The target was an XRE family transcriptional regulator from Alicyclobacillus, modelled with this sequence: MMTKTLGQRLKERRLAMQLTVKQAAEMLNMTERGYRYLEADEKRPSIETAVKIEDHFGIPVREMVDDAEHSA

The starting binder was this nanobody, numbered sequentially rather than by an antibody scheme: EVQLLESGGGEVQPGGSLRLSCAASGFTFSSAIMHWYRQAPGKQREWVSTINPRSRTPYAESVKGRFTISRDNAKNTLYLQMSSLRAEDTAVYYCARQQSELNVNPVWGQGTLVTVKP

Predicted starting complex, target first:
Amino acid sequence: MMTKTLGQRLKERRLAMQLTVKQAAEMLNMTERGYRYLEADEKRPSIETAVKIEDHFGIPVREMVDDAEHSA
Amino acid sequence: EVQLLESGGGEVQPGGSLRLSCAASGFTFSSAIMHWYRQAPGKQREWVSTINPRSRTPYAESVKGRFTISRDNAKNTLYLQMSSLRAEDTAVYYCARQQSELNVNPVWGQGTLVTVKP
Repeated sequence: MMTKTLGQRLKERRLAMQLTVKQAAEMLNMTERGYRYLEADEKRPSIETAVKIEDHFGIPVREMVDDAEHSA
Repeated sequence: EVQLLESGGGEVQPGGSLRLSCAASGFTFSSAIMHWYRQAPGKQREWVSTINPRSRTPYAESVKGRFTISRDNAKNTLYLQMSSLRAEDTAVYYCARQQSELNVNPVWGQGTLVTVKP
């Protein structure tokens, strides 16, 4: 794997923090289903959710706008 | 070396209040993302609240309106003000520092026990 997607980064961070999907969803003030879509890379976060991801997981918002910009 | 030391736990009656402190050293505290977690006996560790450099302070639904996270950058200290305490708030409370992408694991304190008498 040459570049991690946002979903992969979210899952890695969640597991390192010993959080369930439910707890991660609470941290981001979203539903469990919505959070699962993010971890699966099936949906892009809204601007509001992207800020919360930066605030809680430390993933910069600028790195969420285009996963394809991450070079190998 | 990064160090986190919680204090302020103890026994309290339902409806009571406590303030927890977390003394931090070994990193630039003012720019850190810091969390409070708790772990009740036999349960998984539960996120409680987060504070970031922008002073945004999200809370778990179970504690909204009762708990307030804050920090004093001059003292390198993180706080959790707890009020309207309930039996289900009984837990060991941990502060945690979020690390970089190079080390995704948080640094955890040793914890401080809060017991809310039934």

All structures and binding effects here are computed predictions, and experiments might show something different.

The first mutant carried N52H in CDR2, where the asparagine rested against target D55. Predicted binding was unchanged, and the starting design remained the running best. The histidine lay against the same aspartate, so the ring seemed to do about the same job as the amide.

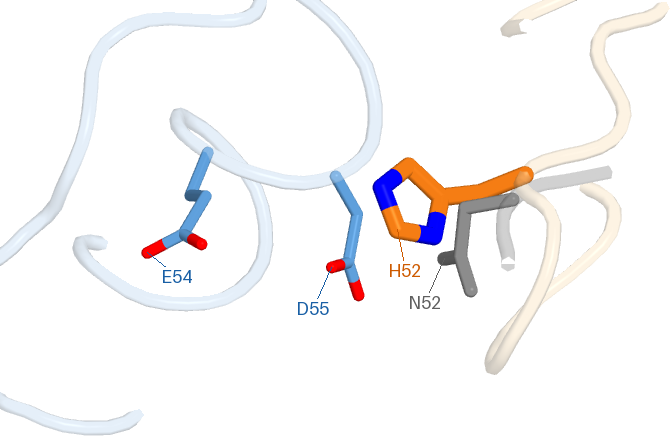
N52H beside target E54 and D55, with the old side chain in gray, the new one in orange and target residues in blue. Only one of the repeated predictions is pictured each time, with dashes for its possible hydrogen bonds; only those that persist from model to model count as bonds in the text.

I33L altered a CDR1 isoleucine that only grazed target E54, D55, H56 and G58. Predicted affinity stayed about the same, and the mutation was not kept. The leucine reached target F57, but rearranging the branches of a hydrophobic side chain apparently gained little here.

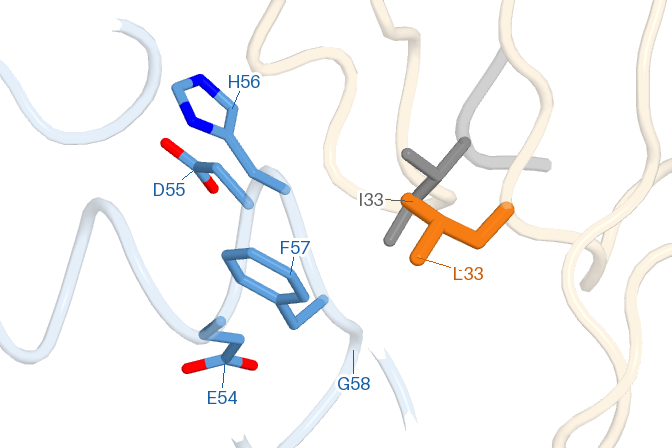
I33L with target E54, D55, H56, F57 and G58.

Also in CDR1, H35I replaced a histidine that lay against target M17. The change was computed to be neutral and was set aside. Isoleucine made only glancing contact with target M17 and H56, while binder R45 gained a hydrogen bond to target Q18. A small loss and a small gain may have cancelled.

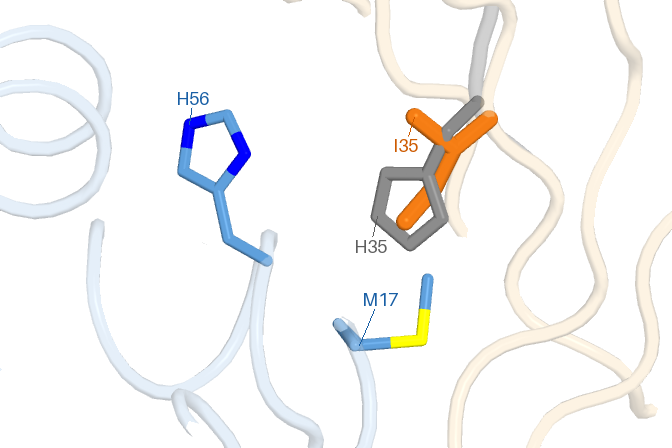
H35I near target M17 and H56.

Q99E put a negative charge on a CDR3 residue whose backbone hydrogen-bonded to target R13. It left predicted binding where it was, so the glutamine stayed. The backbone bond survived, although binder E101 lost its salt bridge to that arginine. Position 99 seemed to work through its main chain, which either residue could supply.

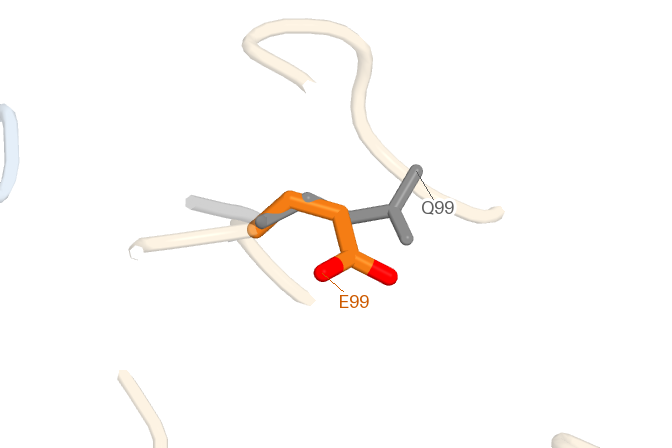
Q99E, with no target residue close enough to be drawn.

I33Q placed a polar amide where the isoleucine skimmed target E54, D55, H56 and G58. There was no appreciable change in predicted affinity, and the starting design was still the running best. The glutamine leaned on target H56 and hydrogen-bonded to its backbone, and binder S55 picked up a hydrogen bond to target D55. Polar groups must give up water to pair with each other, which may be why these bonds brought no net benefit.

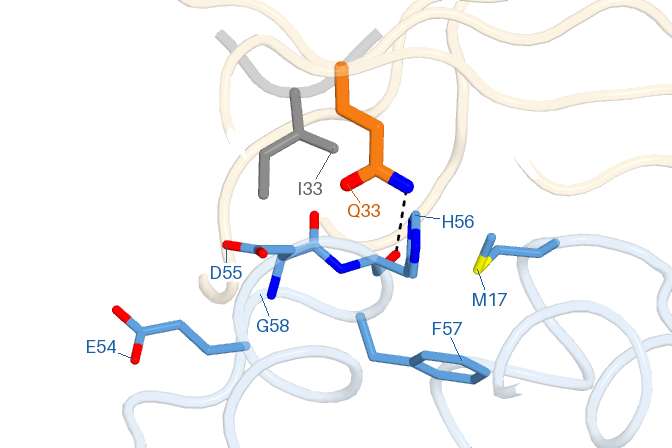
I33Q with target M17 and the stretch from E54 to G58.

In CDR3, S100P replaced a serine that had only marginal contact with target R13. Predicted binding was improved, and this mutant became the running best. The backbones of binder P100 and E101 now hydrogen-bonded to target R13, and binder L102 settled against target R9 and R13, while E101 gave up its salt bridges to those arginines. Proline restricts the main chain, so it probably favored a loop shape that presented backbone carbonyls and the leucine to the target, an arrangement apparently worth more than the salt bridges.

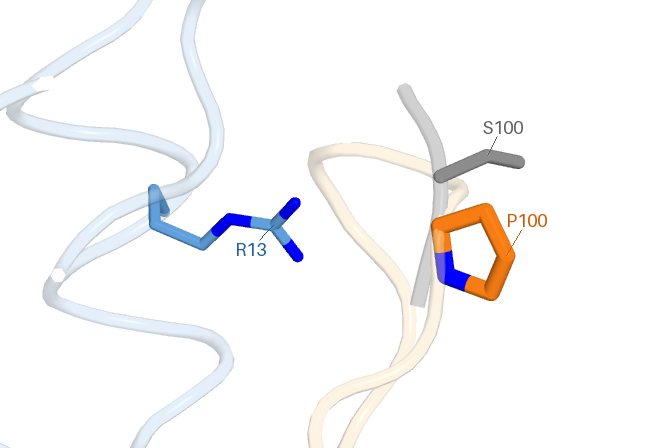
S100P next to target R13.

On the S100P background, L102Q changed the CDR3 leucine that nestled among target R9, E12, R13 and I59. Predicted affinity decreased, and the leucine was retained. The glutamine found no stable contact, the bond from the binder's P100 backbone to target R13 was lost, and binder R56 no longer formed a salt bridge with target D55. The leucine had likely anchored the loop on a nonpolar patch made of I59 and the aliphatic stems of the charged residues.

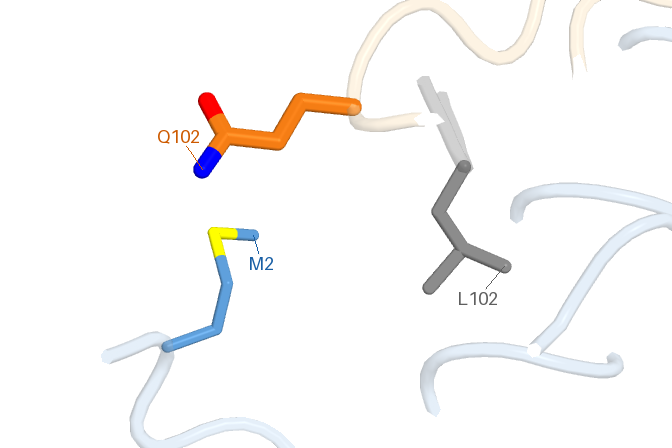
L102Q with target M2, the old binder superposed on the new pose.

H35Q exchanged a histidine that, in the running best, only brushed target M17 and H56. The mutation was computed to be unfavorable and was dropped. Glutamine touched the same residues just as lightly, but binder Y37 lost its hydrogen bond to the backbone of target M17, and both Y37 and W47 came away from target L19. The cost seemed to be indirect, a loosening of the neighboring framework contacts that new hydrogen bonds from CDR2 did not repay.

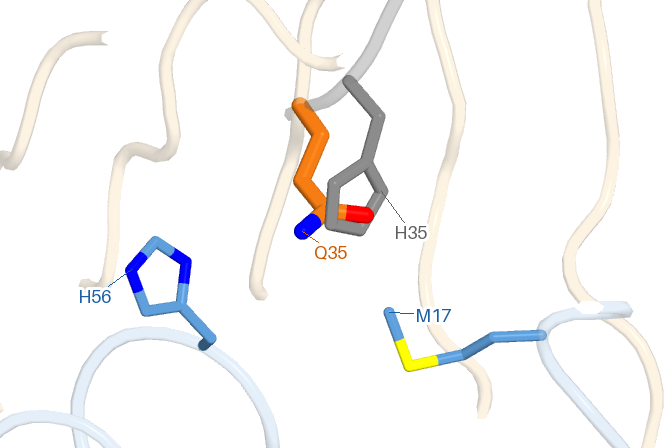
H35Q alongside target M17 and H56.

L102E put a carboxylate in place of the leucine lying on target R9, E12, R13 and I59. Predicted binding was weaker, leaving S100P as the running best. Despite the arginines in that patch, the glutamate held no lasting contact with the target. Together with the glutamine result, this suggested that the site rewarded nonpolar surface more than complementary charge.

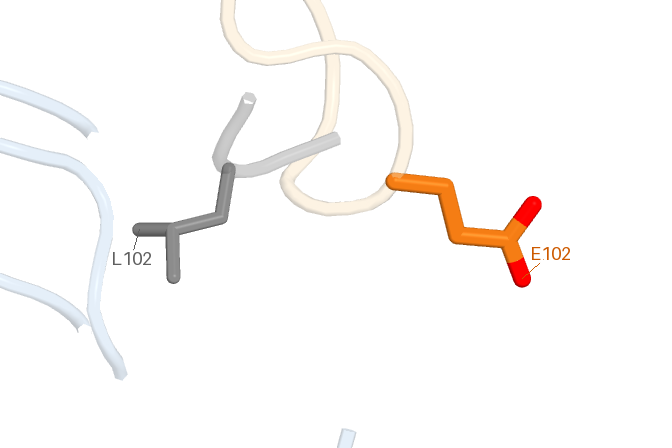
L102E with the old binder superposed on the new pose and no target residue near enough to draw.

T50D changed a CDR2 threonine that sat at the edge of contact with target M27 and H56. Predicted affinity increased greatly, and T50D joined S100P in the running best. The aspartate lay against target H56 and hydrogen-bonded to it. Around it, binder I33 closed onto H56, and binder H35 and Y37 onto target M17. A short carboxylate is a good partner for an imidazole NH, and this pairing probably helped seat the whole face more snugly.

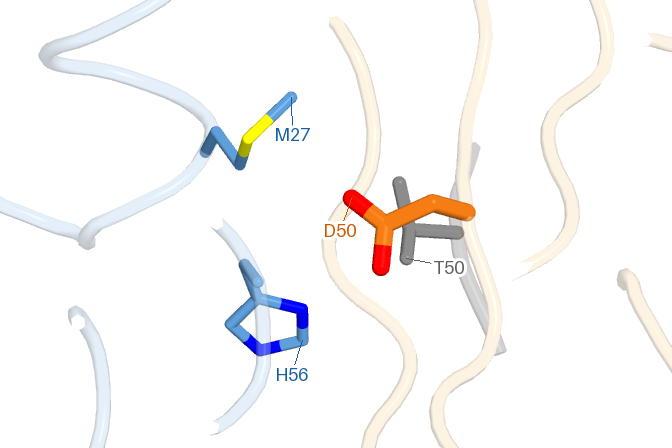
T50D with target M27 and H56.

P58A trimmed a CDR2 proline that pressed against target M27 and H56. This was computed to be favorable, and it was carried forward with T50D and S100P. The alanine kept only the M27 contact, but binder N52 gained a hydrogen bond to the backbone of target D55, binder R56 came to rest on D55, and the backbone of binder E61 bonded to target E26. A smaller, less constrained residue may have let the segments on either side move closer to the target.

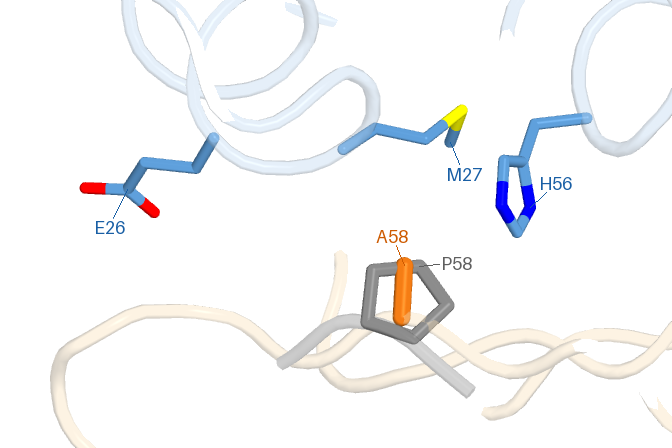
P58A near target E26, M27 and H56.

Next door, T57S removed a methyl group from a threonine that scarcely reached target H56. Predicted binding was unaffected, and the running best kept its threonine. The serine was equally peripheral, suggesting that the methyl had contributed little.

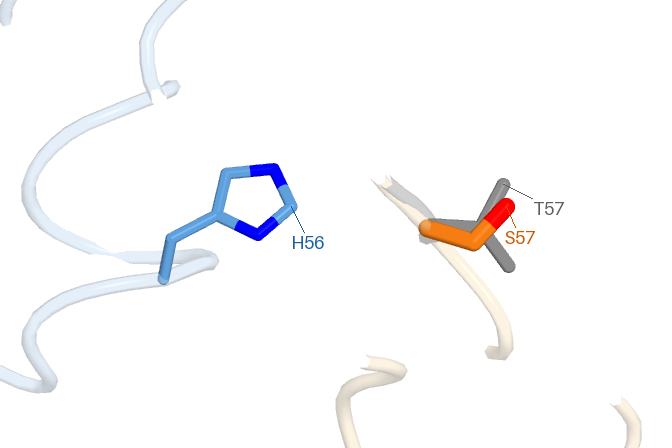
T57S beside target H56.

N52R put a long, positive side chain in place of the asparagine, which by now lay on target D55 and hydrogen-bonded to both its side chain and its backbone. Predicted binding was sharply reduced, and the mutation was discarded. Arginine still touched D55 and formed a salt bridge with it, but the asparagine's hydrogen bonds were gone. A compact fit seemed to matter more than opposite charge. Histidine had been tolerated here, but it is shorter than arginine and was tried before those bonds had formed.

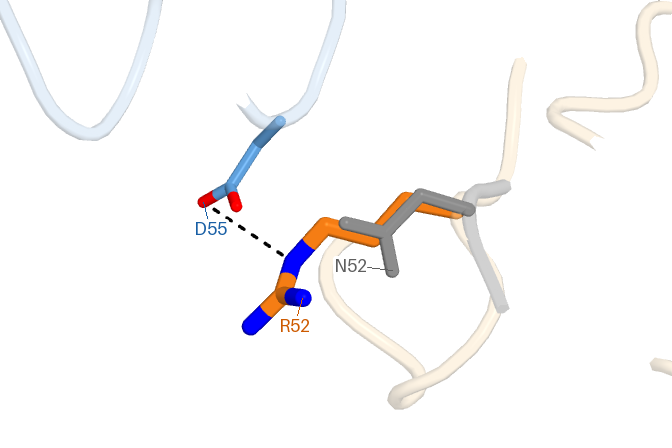
N52R next to target D55.

Y59F took the hydroxyl off a CDR2 tyrosine in slight contact with target E26. Predicted affinity held steady, and the running best did not change. Phenylalanine approached E26 just as loosely, so the hydroxyl appeared to have no important role at the interface.

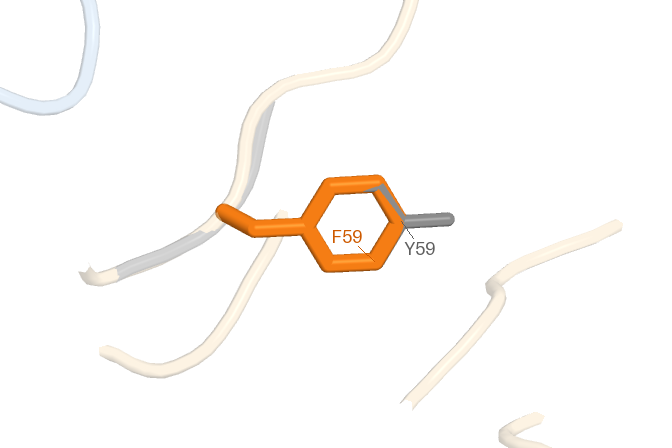
Y59F, with no target residue within drawing distance.

Q98T shortened a CDR3 glutamine that lay across target R13 and M17 and hydrogen-bonded to the backbone of target H56 and F57. The result was weaker predicted binding, and the glutamine stayed. Threonine retained only the M17 contact. Binder I33 and H35 also slipped off target H56 and M17, respectively, and the backbone of binder Q99 let go of target R13, though some new contacts formed elsewhere. Glutamine's length probably allowed it to bridge two target helices in a way that a short, branched residue could not.

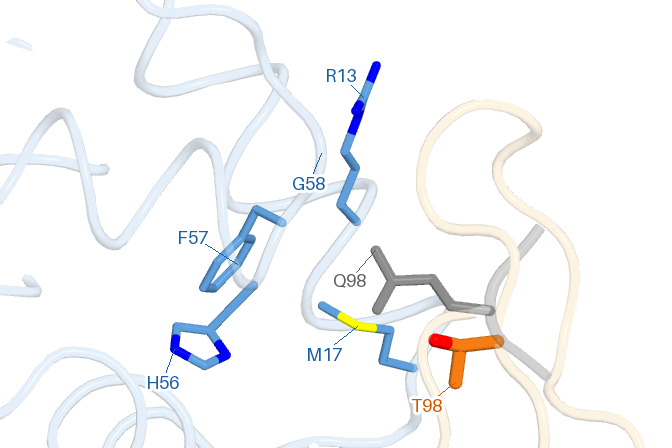
Q98T among target R13, M17, H56, F57 and G58.

I33N introduced a small amide where the isoleucine now rested on target H56. It was computed to be neither favorable nor unfavorable, and was not adopted. The asparagine exchanged that packing for hydrogen bonds to the backbone of target D55 and H56, seemingly an even trade. As with leucine and glutamine, different contacts at position 33 gave much the same result.

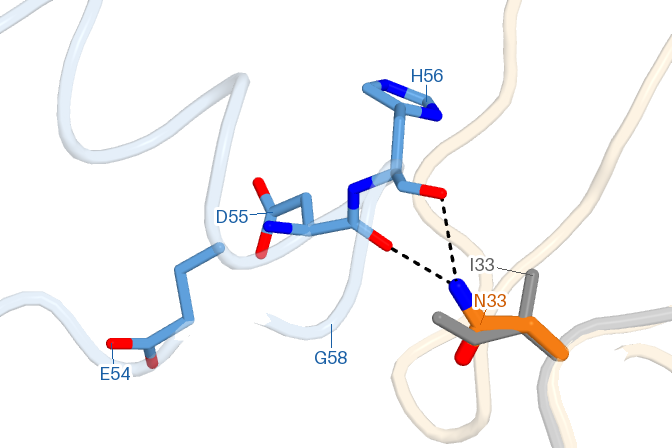
I33N with target E54, D55, H56 and G58.

E101Y swapped an acid for an aromatic ring at a CDR3 position that bonded to target R13 through its backbone. Predicted binding was essentially unchanged, so the glutamate remained. Tyrosine made the same backbone bond. With P100 in place and the earlier salt bridges already gone, this side chain appeared to matter little.

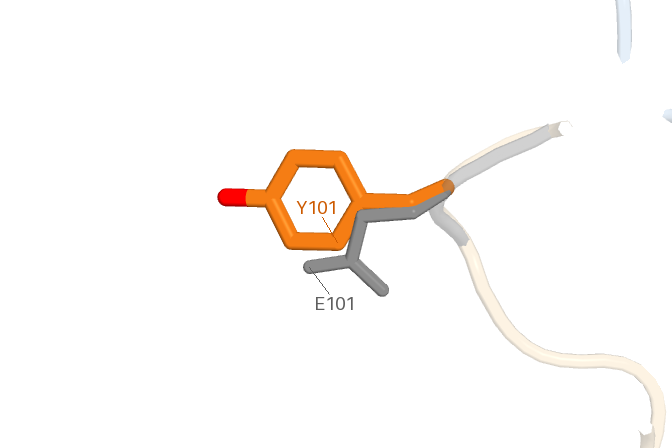
E101Y, with no target residue near enough to be shown.

Further along CDR3, N103A cut back an asparagine that lightly touched target E12 and A16. No real shift in predicted affinity followed, and the running best stood. Alanine made similarly faint contact, implying that the amide had done little for the interface.

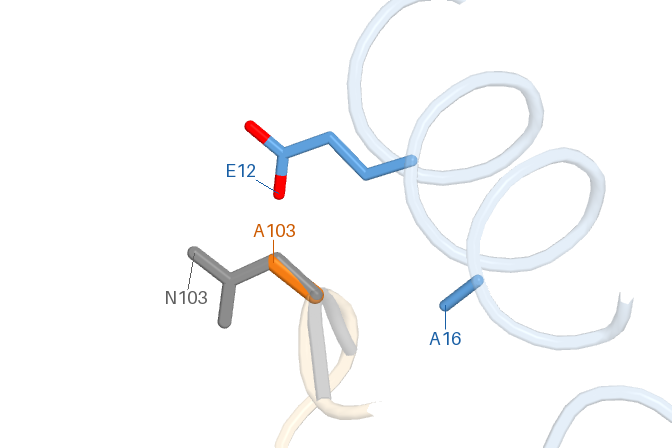
N103A near target E12 and A16.

D50H replaced the aspartate that sat against target H56 and hydrogen-bonded to it. Predicted affinity decreased steeply, and the aspartate was kept. The histidine still bonded to H56 and also touched target M27, but binder I33 lost its packing on H56 and binder Q98 its bond to the H56 backbone. Binder E61 lost its backbone bond to target E26, and their negative charges ended up close together. The bulkier ring probably disturbed the surrounding fit, and it may also have been a poorer partner for H56 than a carboxylate.

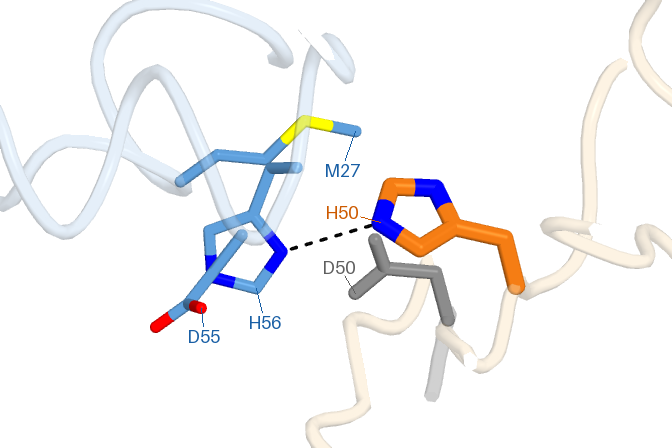
D50H with target M27, D55 and H56.

The best design overall combined T50D, P58A and S100P. Its predicted binding was far stronger than that of the starting nanobody, and its interface was modelled with confidence.

Its sequence was: EVQLLESGGGEVQPGGSLRLSCAASGFTFSSAIMHWYRQAPGKQREWVSDINPRSRTAYAESVKGRFTISRDNAKNTLYLQMSSLRAEDTAVYYCARQQPELNVNPVWGQGTLVTVKP

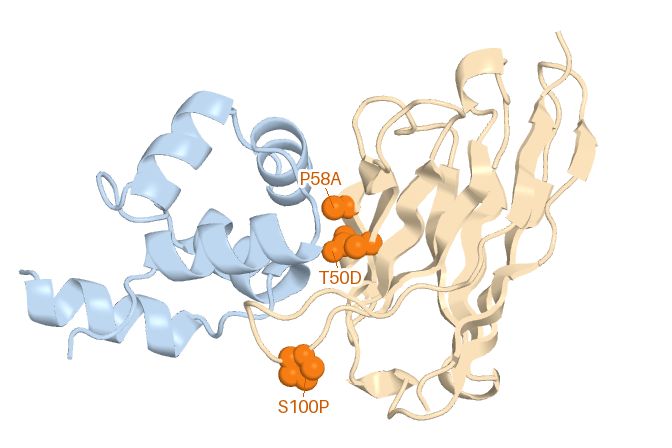
The final complex, with the target in pale blue, the binder in pale orange and the side chains changed by T50D, P58A and S100P as orange spheres.

Taken together, the predictions favored a binder that fitted closely around target D55 and H56 with compact side chains. That meant aspartate at binder position 50 to pair with H56, asparagine at 52 to hydrogen-bond with D55, and alanine rather than proline at 58, against target M27. In CDR3 they favored a glutamine at 98 long enough to reach the backbone of target H56 and F57, proline at 100 with the surrounding main chain bonded to target R13, and a hydrophobic leucine at 102 against target R9, R13 and I59. Binder H35, Y37, W47 and P106 covered the nonpolar surface formed by target M17, L19 and M27, although of these only position 35 was varied.

The changes most strongly disfavored in the predictions were histidine at binder position 50 and arginine at 52, even though each made a plausible contact of its own. Glutamine or glutamate at 102, threonine at 98 and glutamine at 35 also reduced predicted binding. Positions 33, 57, 59, 99, 101 and 103 accepted the substitutions tried with no clear gain or loss. An added hydrogen bond or an opposite charge was not enough by itself, and the mutations computed to be favorable were ones that also brought neighboring binder residues onto the target.